Side-chain recognition between a minibinder and an Hpt domain

The target was an Hpt domain-containing protein from Gammaproteobacteria, and its partner was a helical minibinder of 86 residues.

Target sequence: EAVFEEAGTPAEETVPAAPAPAPGRELDEEMVSIFLEEAVDILESAGQALAQWQAEPGALSSRSALQRDLHTLKGGARMAEIAEIGDLAHELEALYE

Starting binder sequence: MKEVKKLKKEIKKEKSSKNPPSPEERKKLSKKYIKVIRKELEKIAVIIIKLLPKEQIFFFLKNKKGKKGKKLKKIIIKFFKLKKNN

Here is the predicted structure of the unmutated complex.
Amino acid sequence: EAVFEEAGTPAEETVPAAPAPAPGRELDEEMVSIFLEEAVDILESAGQALAQWQAEPGALSSRSALQRDLHTLKGGARMAEIAEIGDLAHELEALYE
Amino acid sequence: MKEVKKLKKEIKKEKSSKNPPSPEERKKLSKKYIKVIRKELEKIAVIIIKLLPKEQIFFFLKNKKGKKGKKLKKIIIKFFKLKKNN
């Protein structure tokens, strides 16, 4: 028998705005704005990891950090329905397989 | 790098602005910013292609059929064409 500990029941309504937007609609400018803020930070992080990887080809932590950044960028871009970014990030993730 | 930092500052400035852009201007700015981000991601893609073993890139090319991987395939082909011509 395992002691199961429930990690919090946040009484928070941090309702992810994950309701499916209607297909064929214009971009949700608020979602896009949120994504753009995140994306610039993600790209800064990815650039740093990439520079470290270029300087030290055996820098496994840098490769992992870049891979994680690409995954996060893909998720954000798809939530904002920005396919041109989400698809490229996805393709780069697949390249890492 | 410089373009991403510039974009970060522009976004921050817009958020604090008393004089927000009109809906049309906002849409235009968003498209511009999306282009910048896509361009930076393409630069990252080129460097990743240079850093990964060729076998891994060829495996990707072999295993992605149809329209999957179309954008990245174009980048890879362009990169190798330039190397071949040199």

The site lay mostly on helices. Nonpolar target residues, including Leu36, Val40, Leu43, Leu50, Trp53, Leu88, Leu92 and Leu95, sat among acidic ones such as Glu29, Glu37, Glu84 and Glu91. All structures and effects on binding were computational predictions, and none was measured. Each round altered the best binder so far, called the reference, which at first was the starting design.

Round 1 made the changes K5Q/S30L/Q56M/I75D. Binder Ser30 had hydrogen-bonded to target Glu29, and Gln56 to the backbone of target Leu95 and Tyr96, while Lys5 and Ile75 only grazed the target. Applied to this binder, the set yielded looser predicted binding. Leu30 packed on target Glu29 and Val32, but Met56 lost the backbone bonds and Asp75 found no steady partner. Methionine cannot replace an amide's hydrogen bonding, which may have contributed.

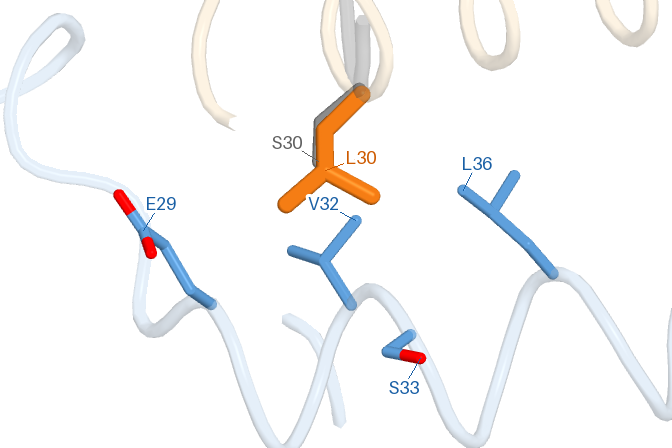
S30L near target Glu29 and Val32, with the old side chain gray, the new one orange and target residues blue. Dashes in these pictures mark polar contacts in a single prediction; only those that persist from model to model count as bonds in the text.

Round 2 introduced G69A/K71M in helix 4, where both old residues had brushed target Glu91 and Lys71 had also brushed target Leu88. Judged against the reference, the pair conferred improved predicted binding and was carried forward. Ala69 packed on target Glu91, while Met71 packed on target Glu84 and Leu88 and bonded to Glu91 through its backbone. Alanine favors helices and methionine suits a leucine neighbor, so either could have settled this helix against the target.

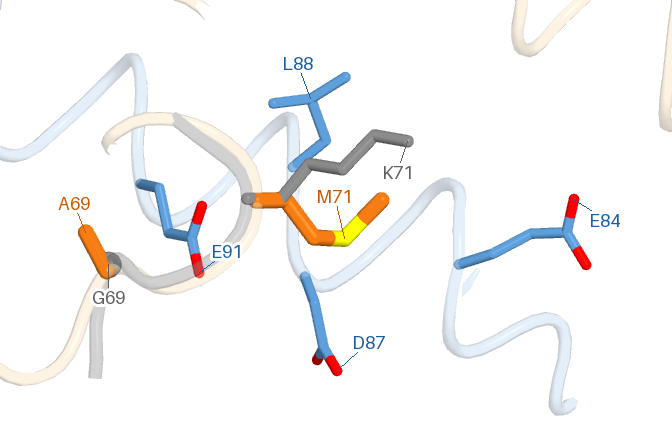
K71M and G69A near target Glu84, Leu88 and Glu91.

Round 3 tested I34A/L51I/I57V. In helix 2, Ile34 had rested on target Ile82 and Glu84, and Leu51 on target Trp53 and Gln54; Ile57 had skimmed target Leu95. The variant was predicted to engage the target about as tightly as the reference did. Ile51 and Val57 preserved the old contacts, whereas Ala34 made only faint ones, suggesting that bulk at position 34 was dispensable here.

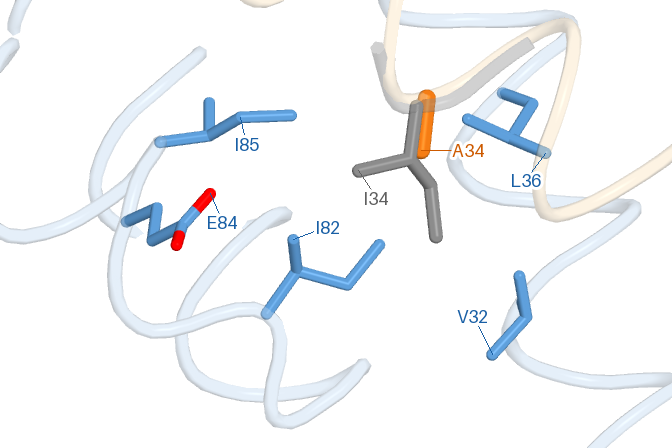
I34A near target Leu36, Ile82, Glu84 and Ile85.

Round 4 brought I11S/L52I/F60L. Ile11 in helix 1 had packed on target Leu36, the loop residue Leu52 on target Trp53 and Leu95, and Phe60 in helix 3 on target Ala94 and Leu95. These changes yielded a looser binder in the prediction. Ser11 and Leu60 hardly reached the target, Ile52 kept only target Leu95, and helix 1 lost further contacts. Thinner nonpolar packing at several places probably accounted for the decline.

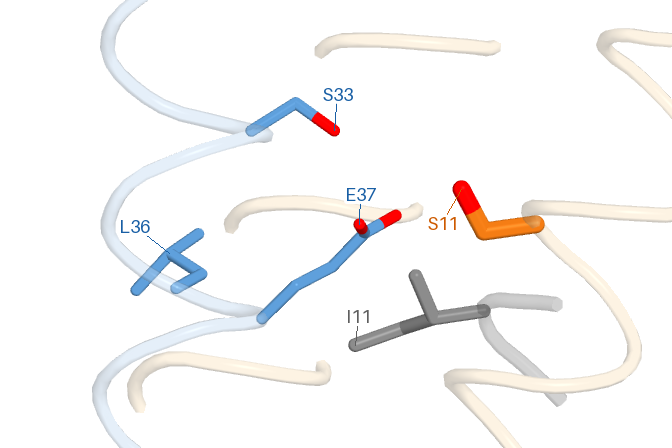
I11S near target Ser33, Leu36 and Glu37.

Round 5 made I37G/I47E in helix 2, where Ile37 had lain on target Leu43 and Ile85, and Ile47 on target Leu50 and Gln54. Against the reference, the pair conferred no appreciable change in computed binding. Gly37 retained little contact, and Glu47 still leaned on target Leu50, presumably through its methylene groups. Neither isoleucine appeared essential.

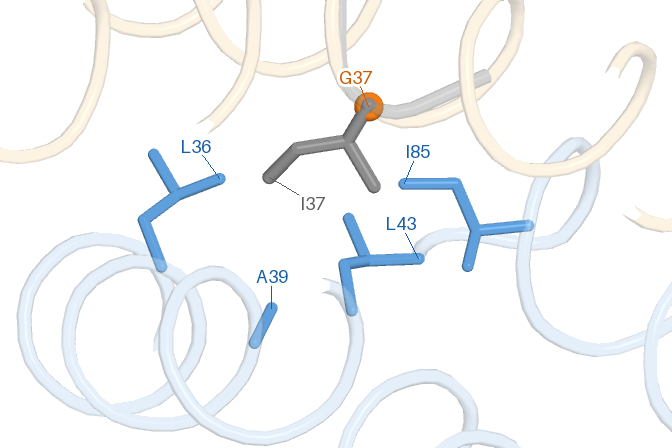
I37G near target Leu43 and Ile85.

Round 6 combined K15L/S30T/E40M/L72F. Lys15 had formed a salt bridge with target Glu37, Ser30 had bonded to target Glu29, and Glu40 had grazed target Leu43. Leu72 in helix 4 had packed on target Glu91, Leu92 and Leu95. The binder bearing these changes was predicted to engage the target far less tightly than the reference. It could not be placed reliably, so no new contacts could be read. A rigid ring may have fitted poorly in the space of Leu72, but that was conjecture.

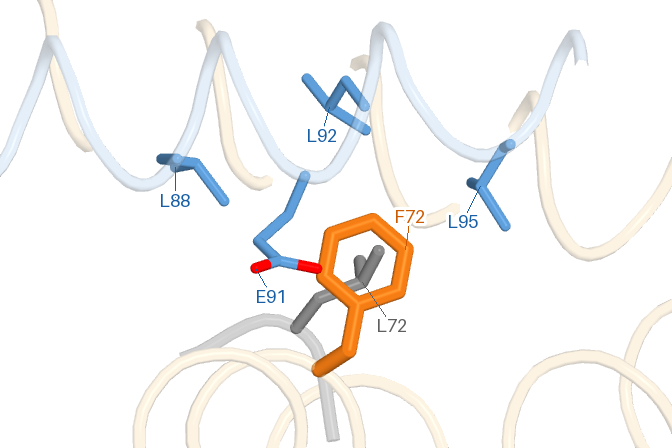
L72F near target Leu88, Glu91, Leu92 and Leu95.

Round 7 applied F60M/K65R/K70Q/L72E. Phe60 and Leu72 had shared target Leu95, Lys65 had touched target Ala94 and paired with Glu97, and the backbone of Lys70 had bonded to target Glu91. The result was a binder modelled as looser. Met60 kept target Leu95, but Arg65 and Gln70 disengaged, and binder Ala69 and Met71 lost packing. Glu72 placed a negative charge beside target Glu91, and repulsion in a formerly nonpolar spot plausibly loosened helix 4.

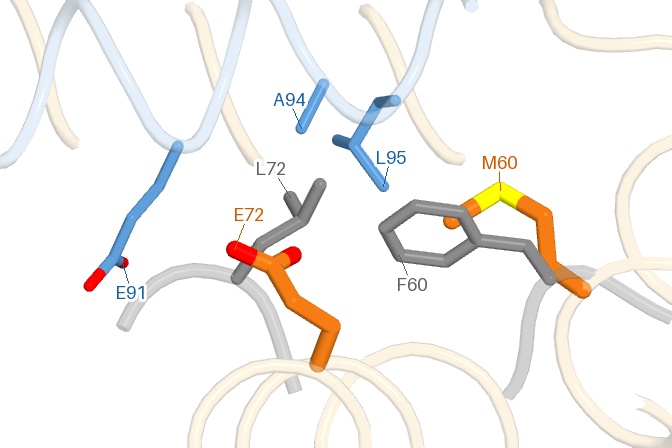
L72E and F60M near target Glu91, Ala94 and Leu95, with the old binder laid onto the new pose.

Round 8 examined K15Y/I37N/I49E. Lys15 had paired with target Glu37, Ile37 had packed on target Leu43 and Ile85, and Ile49 had skimmed target Leu95. Compared with the reference, the set conferred greatly diminished predicted binding. No dependable pose emerged, leaving the cause open. Since glycine had been tolerated at position 37, lost bulk there seemed insufficient, though burying polar groups at 37 or 49 might have been costly.

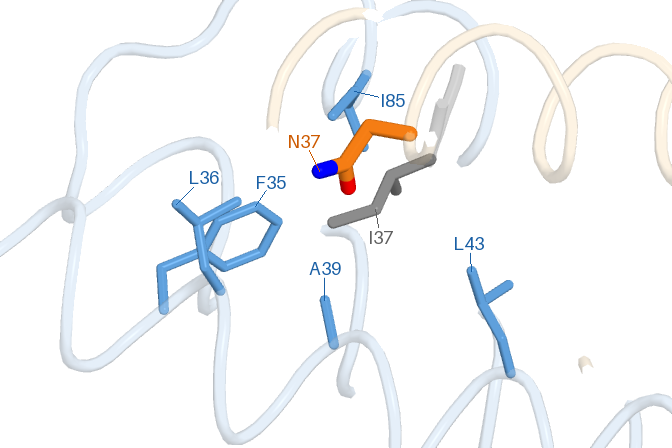
I37N near target Leu36, Leu43 and Ile85, with the variant laid onto the earlier design's pose.

Round 9 placed E40F/I47N/I48W in helix 2. Glu40 had brushed target Leu43, Ile47 had met target Leu50 and Gln54, and Ile48 had packed on target Leu66. This binder was expected to engage the target less tightly than the reference. Yet Phe40 packed on target Leu43, Asn47 kept Leu50, and Trp48 spread across target Trp53, Leu66, Leu70, Leu92, Leu95 and Tyr96. Binder Arg38 lost its salt bridge and Gln56 its bond to target Leu95, hinting that the added bulk disturbed the fit elsewhere.

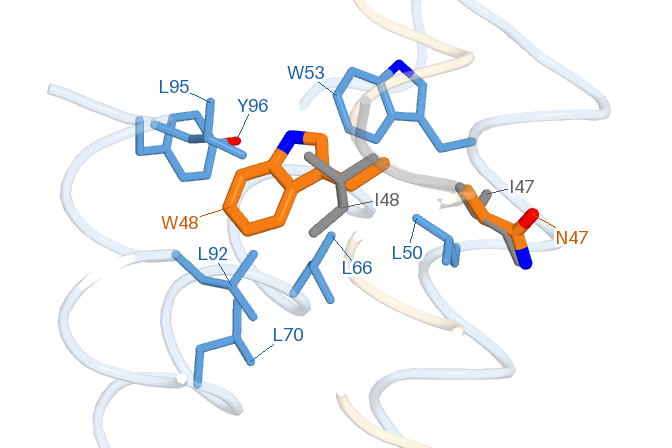
I48W and I47N near target Leu50, Trp53, Leu66 and Tyr96.

Round 10 made K5R/K15S in helix 1. Lys5 had grazed target Glu44, and Lys15 had packed and paired with target Glu37. The changes yielded a binder predicted to be roughly equivalent to the reference. Arg5 behaved much as lysine had, and Ser15 lost steady contact. The salt bridge thus seemed to contribute little, making its loss an unlikely explanation for rounds 6 and 8.

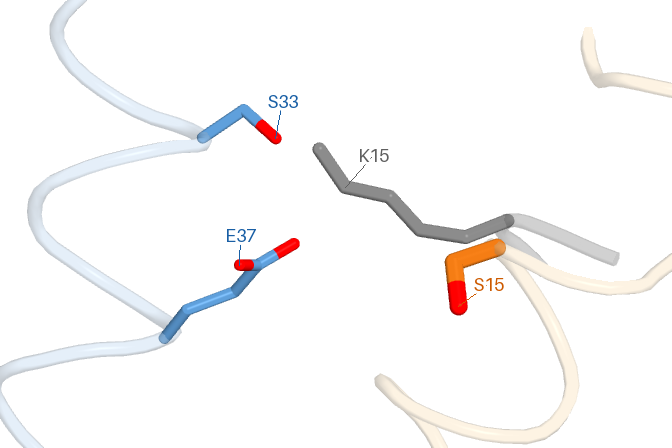
K15S near target Ser33 and Glu37.

Round 11 introduced M1N/Y33Q/R38K. The terminal Met1 had packed on target Leu43, while in helix 2 Tyr33 had packed on target Leu36 and Arg38 had paired with target Glu84. Judged against the reference, the set conferred improved computed binding and was carried forward. Asn1 left the interface, Gln33 stayed on target Leu36, and Lys38 packed on target Glu84. These contacts did not explain the gain.

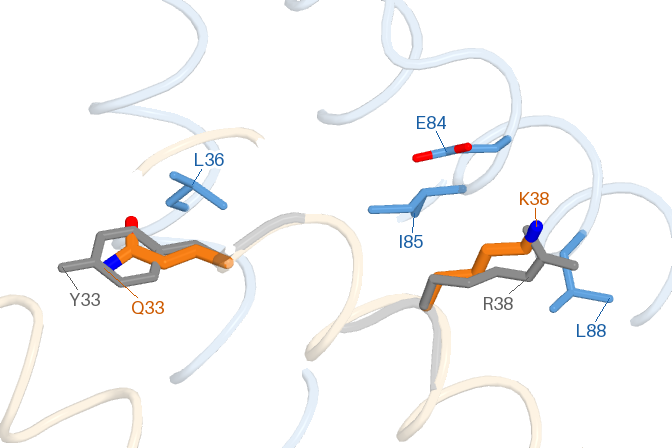
R38K and Y33Q near target Leu36 and Glu84.

Round 12 tested K5Y/S30L/F60Y/F79Y. Ser30 had bonded to target Glu29 and Phe60 had packed on target Ala94 and Leu95; Lys5 and Phe79 had little or no contact. The binder bearing these changes was predicted to engage the target more tightly, and it became the reference. Leu30 packed on target Glu29 and Val32, and binder Arg26 gained a salt bridge to Glu29. Tyr60 kept target Leu95 and added a hydrogen bond to Glu91, while Tyr5 and Tyr79 made no steady contact. Positions 30 and 60 were the likeliest contributors, although S30L had also belonged to the unfavorable set of round 1.

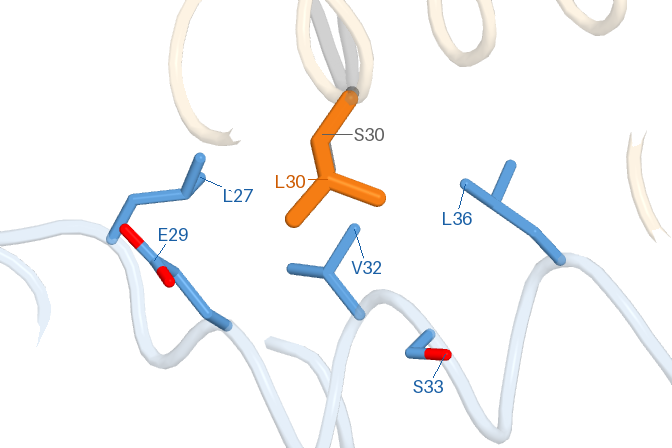
S30L near target Leu27, Glu29 and Val32.

Round 13 applied I11A/L30R/I48L, at residues that had packed respectively on target Leu36, on Glu29 and Val32, and on Leu66. The set yielded a looser binder by computation. Arg30 paired with target Glu29 and kept Val32, Leu48 shifted to target Trp53 and Tyr96, and Ala11 lost contact. As in round 4, a small residue at position 11 accompanied the decline, suggesting that helix 1 benefited from nonpolar bulk there.

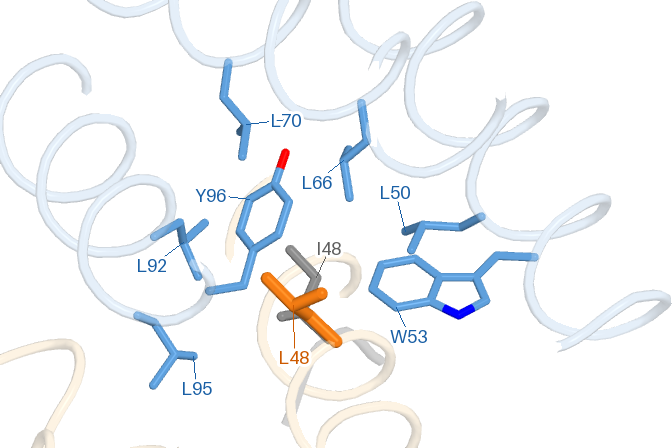
I48L near target Trp53, Leu66 and Tyr96.

Round 14 made K32R/K64Y. Lys32 had no steady partner, whereas the loop residue Lys64 had formed a salt bridge with target Glu91. Relative to the reference, the pair conferred diminished predicted binding. Arg32 remained unengaged, Tyr64 packed on target Ala94, and binder Tyr60 lost its bond to Glu91. Weaker polar pairing with that carboxylate was the probable cost.

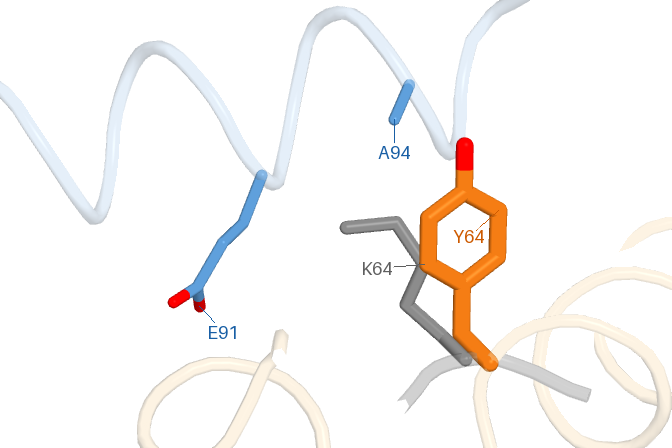
K64Y near target Glu91 and Ala94.

Round 15 introduced E24K/K70R in helices 2 and 4, where neither old residue had steadily touched the target. This binder was modelled as engaging the target about as tightly as the reference. The new residues also stayed clear, so added positive charge away from the interface apparently offered nothing.

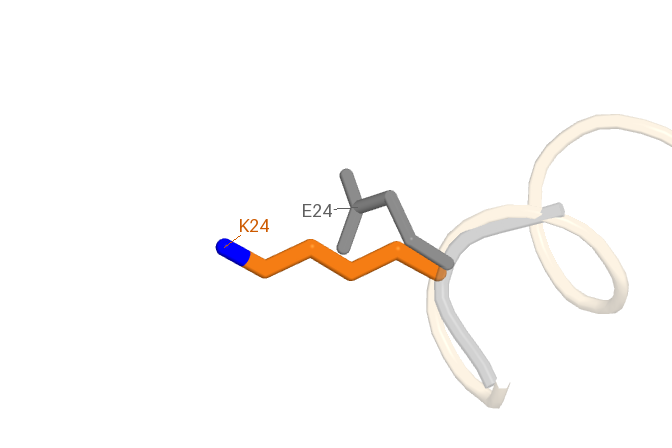
E24K, with no target residue close enough to be drawn.

Round 16 combined V4T/L30M/I37L/E42Y. Val4 had packed on target Val40 and Leu43, Leu30 on target Glu29 and Val32, and Ile37 on target Ala39, Leu43 and Ile85; Glu42 had grazed target Leu88. Together they yielded looser predicted binding. Thr4 moved to target Glu44, Met30 and Leu37 shifted toward target Leu36, and Tyr42 added little. The polar threonine's departure from a nonpolar patch may have mattered, but no change was isolated.

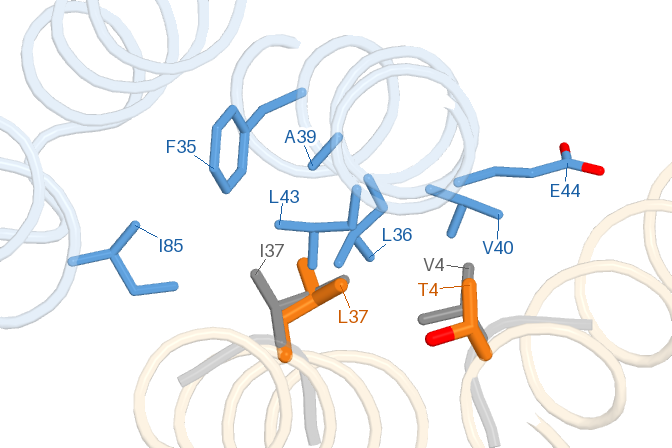
I37L and V4T near target Leu36, Val40, Leu43 and Glu44.

Round 17 examined K31D/K38R/I47M/I48L in helix 2. Lys31 had packed on target Leu27, Lys38 had paired with target Glu84, Ile47 had met target Leu50 and Gln54, and Ile48 target Leu66. Against the reference, the set conferred essentially no change in predicted binding. Asp31 disengaged, Arg38 kept the salt bridge, Met47 kept target Leu50, and Leu48 reached target Leu50, Trp53 and Tyr96. Like-for-like exchanges seemed acceptable here, making I48L a less likely cause in round 13.

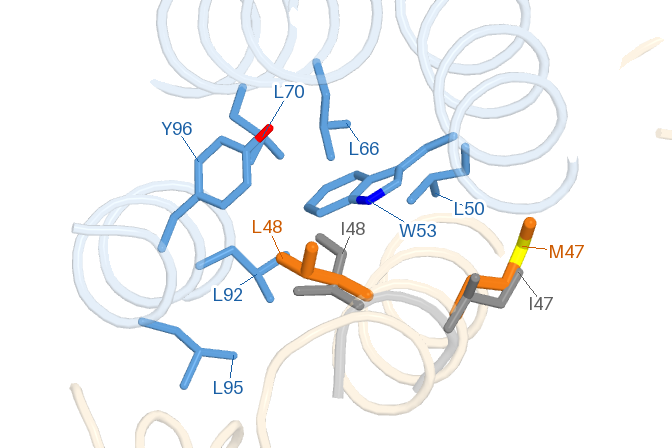
I48L and I47M near target Leu50, Trp53 and Tyr96.

Round 18 made E42M/L52I. Glu42 had brushed target Leu88, and Leu52 had packed on target Trp53 and Leu95. The binder bearing this pair was predicted to engage the target far less tightly than the reference. It adopted a different pose, with Ile52 on target Leu36 and Met42 out of steady contact. Isoleucine had also lost target Trp53 in round 4, so branching near the backbone may have suited this loop poorly, though it had not then displaced the binder.

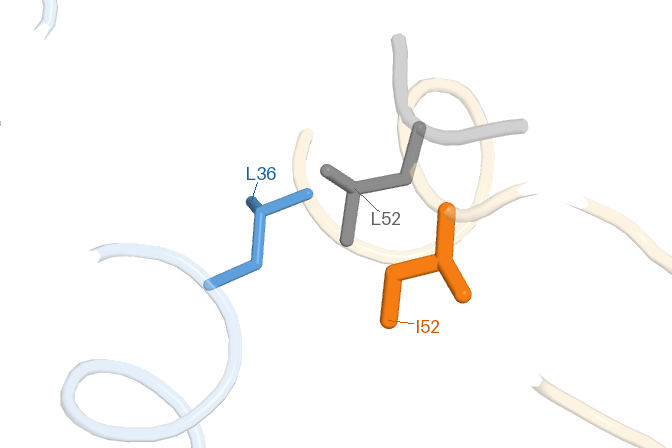
L52I near target Leu36, with the old binder laid onto the new pose.

The best design overall came from round 12 and carried M1N/K5Y/S30L/Y33Q/R38K/F60Y/G69A/K71M/F79Y. Its interface was confidently modelled, and its predicted binding was far better than that of the start.

Final binder sequence: NKEVYKLKKEIKKEKSSKNPPSPEERKKLLKKQIKVIKKELEKIAVIIIKLLPKEQIFFYLKNKKGKKAKMLKKIIIKYFKLKKNN

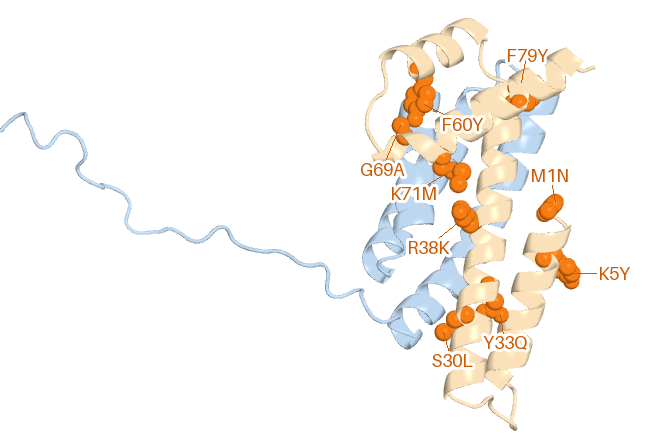
The final complex, with the target pale blue, the binder pale orange and side chains that differ from the start as orange spheres.

The predictions favored a nonpolar core, although changes always came in groups and single positions could only be judged by inference. Binder Leu41, Ile44 and Ala45, never varied, covered target Leu50, Leu73, Leu88 and Leu92. Around them, the favored residues were leucine at binder positions 52 and 72 against target Leu95, an aliphatic side chain at 48, and Val4 and Ile11 against target Val40 and Leu36. Binder Leu30, Ala69 and Met71 extended the packing.

At the acidic rim, the predictions favored Lys64 and the hydroxyl of Tyr60 facing target Glu91, lysine or arginine at 38 facing target Glu84, and Gln56 bonding to the target backbone. Binder positions 15, 34, 37 and 47 tolerated some substitutions. The predictions argued against sets that shrank position 11, put isoleucine at 52, placed an acid or a ring at 72, or crowded helix 2 with aromatic side chains.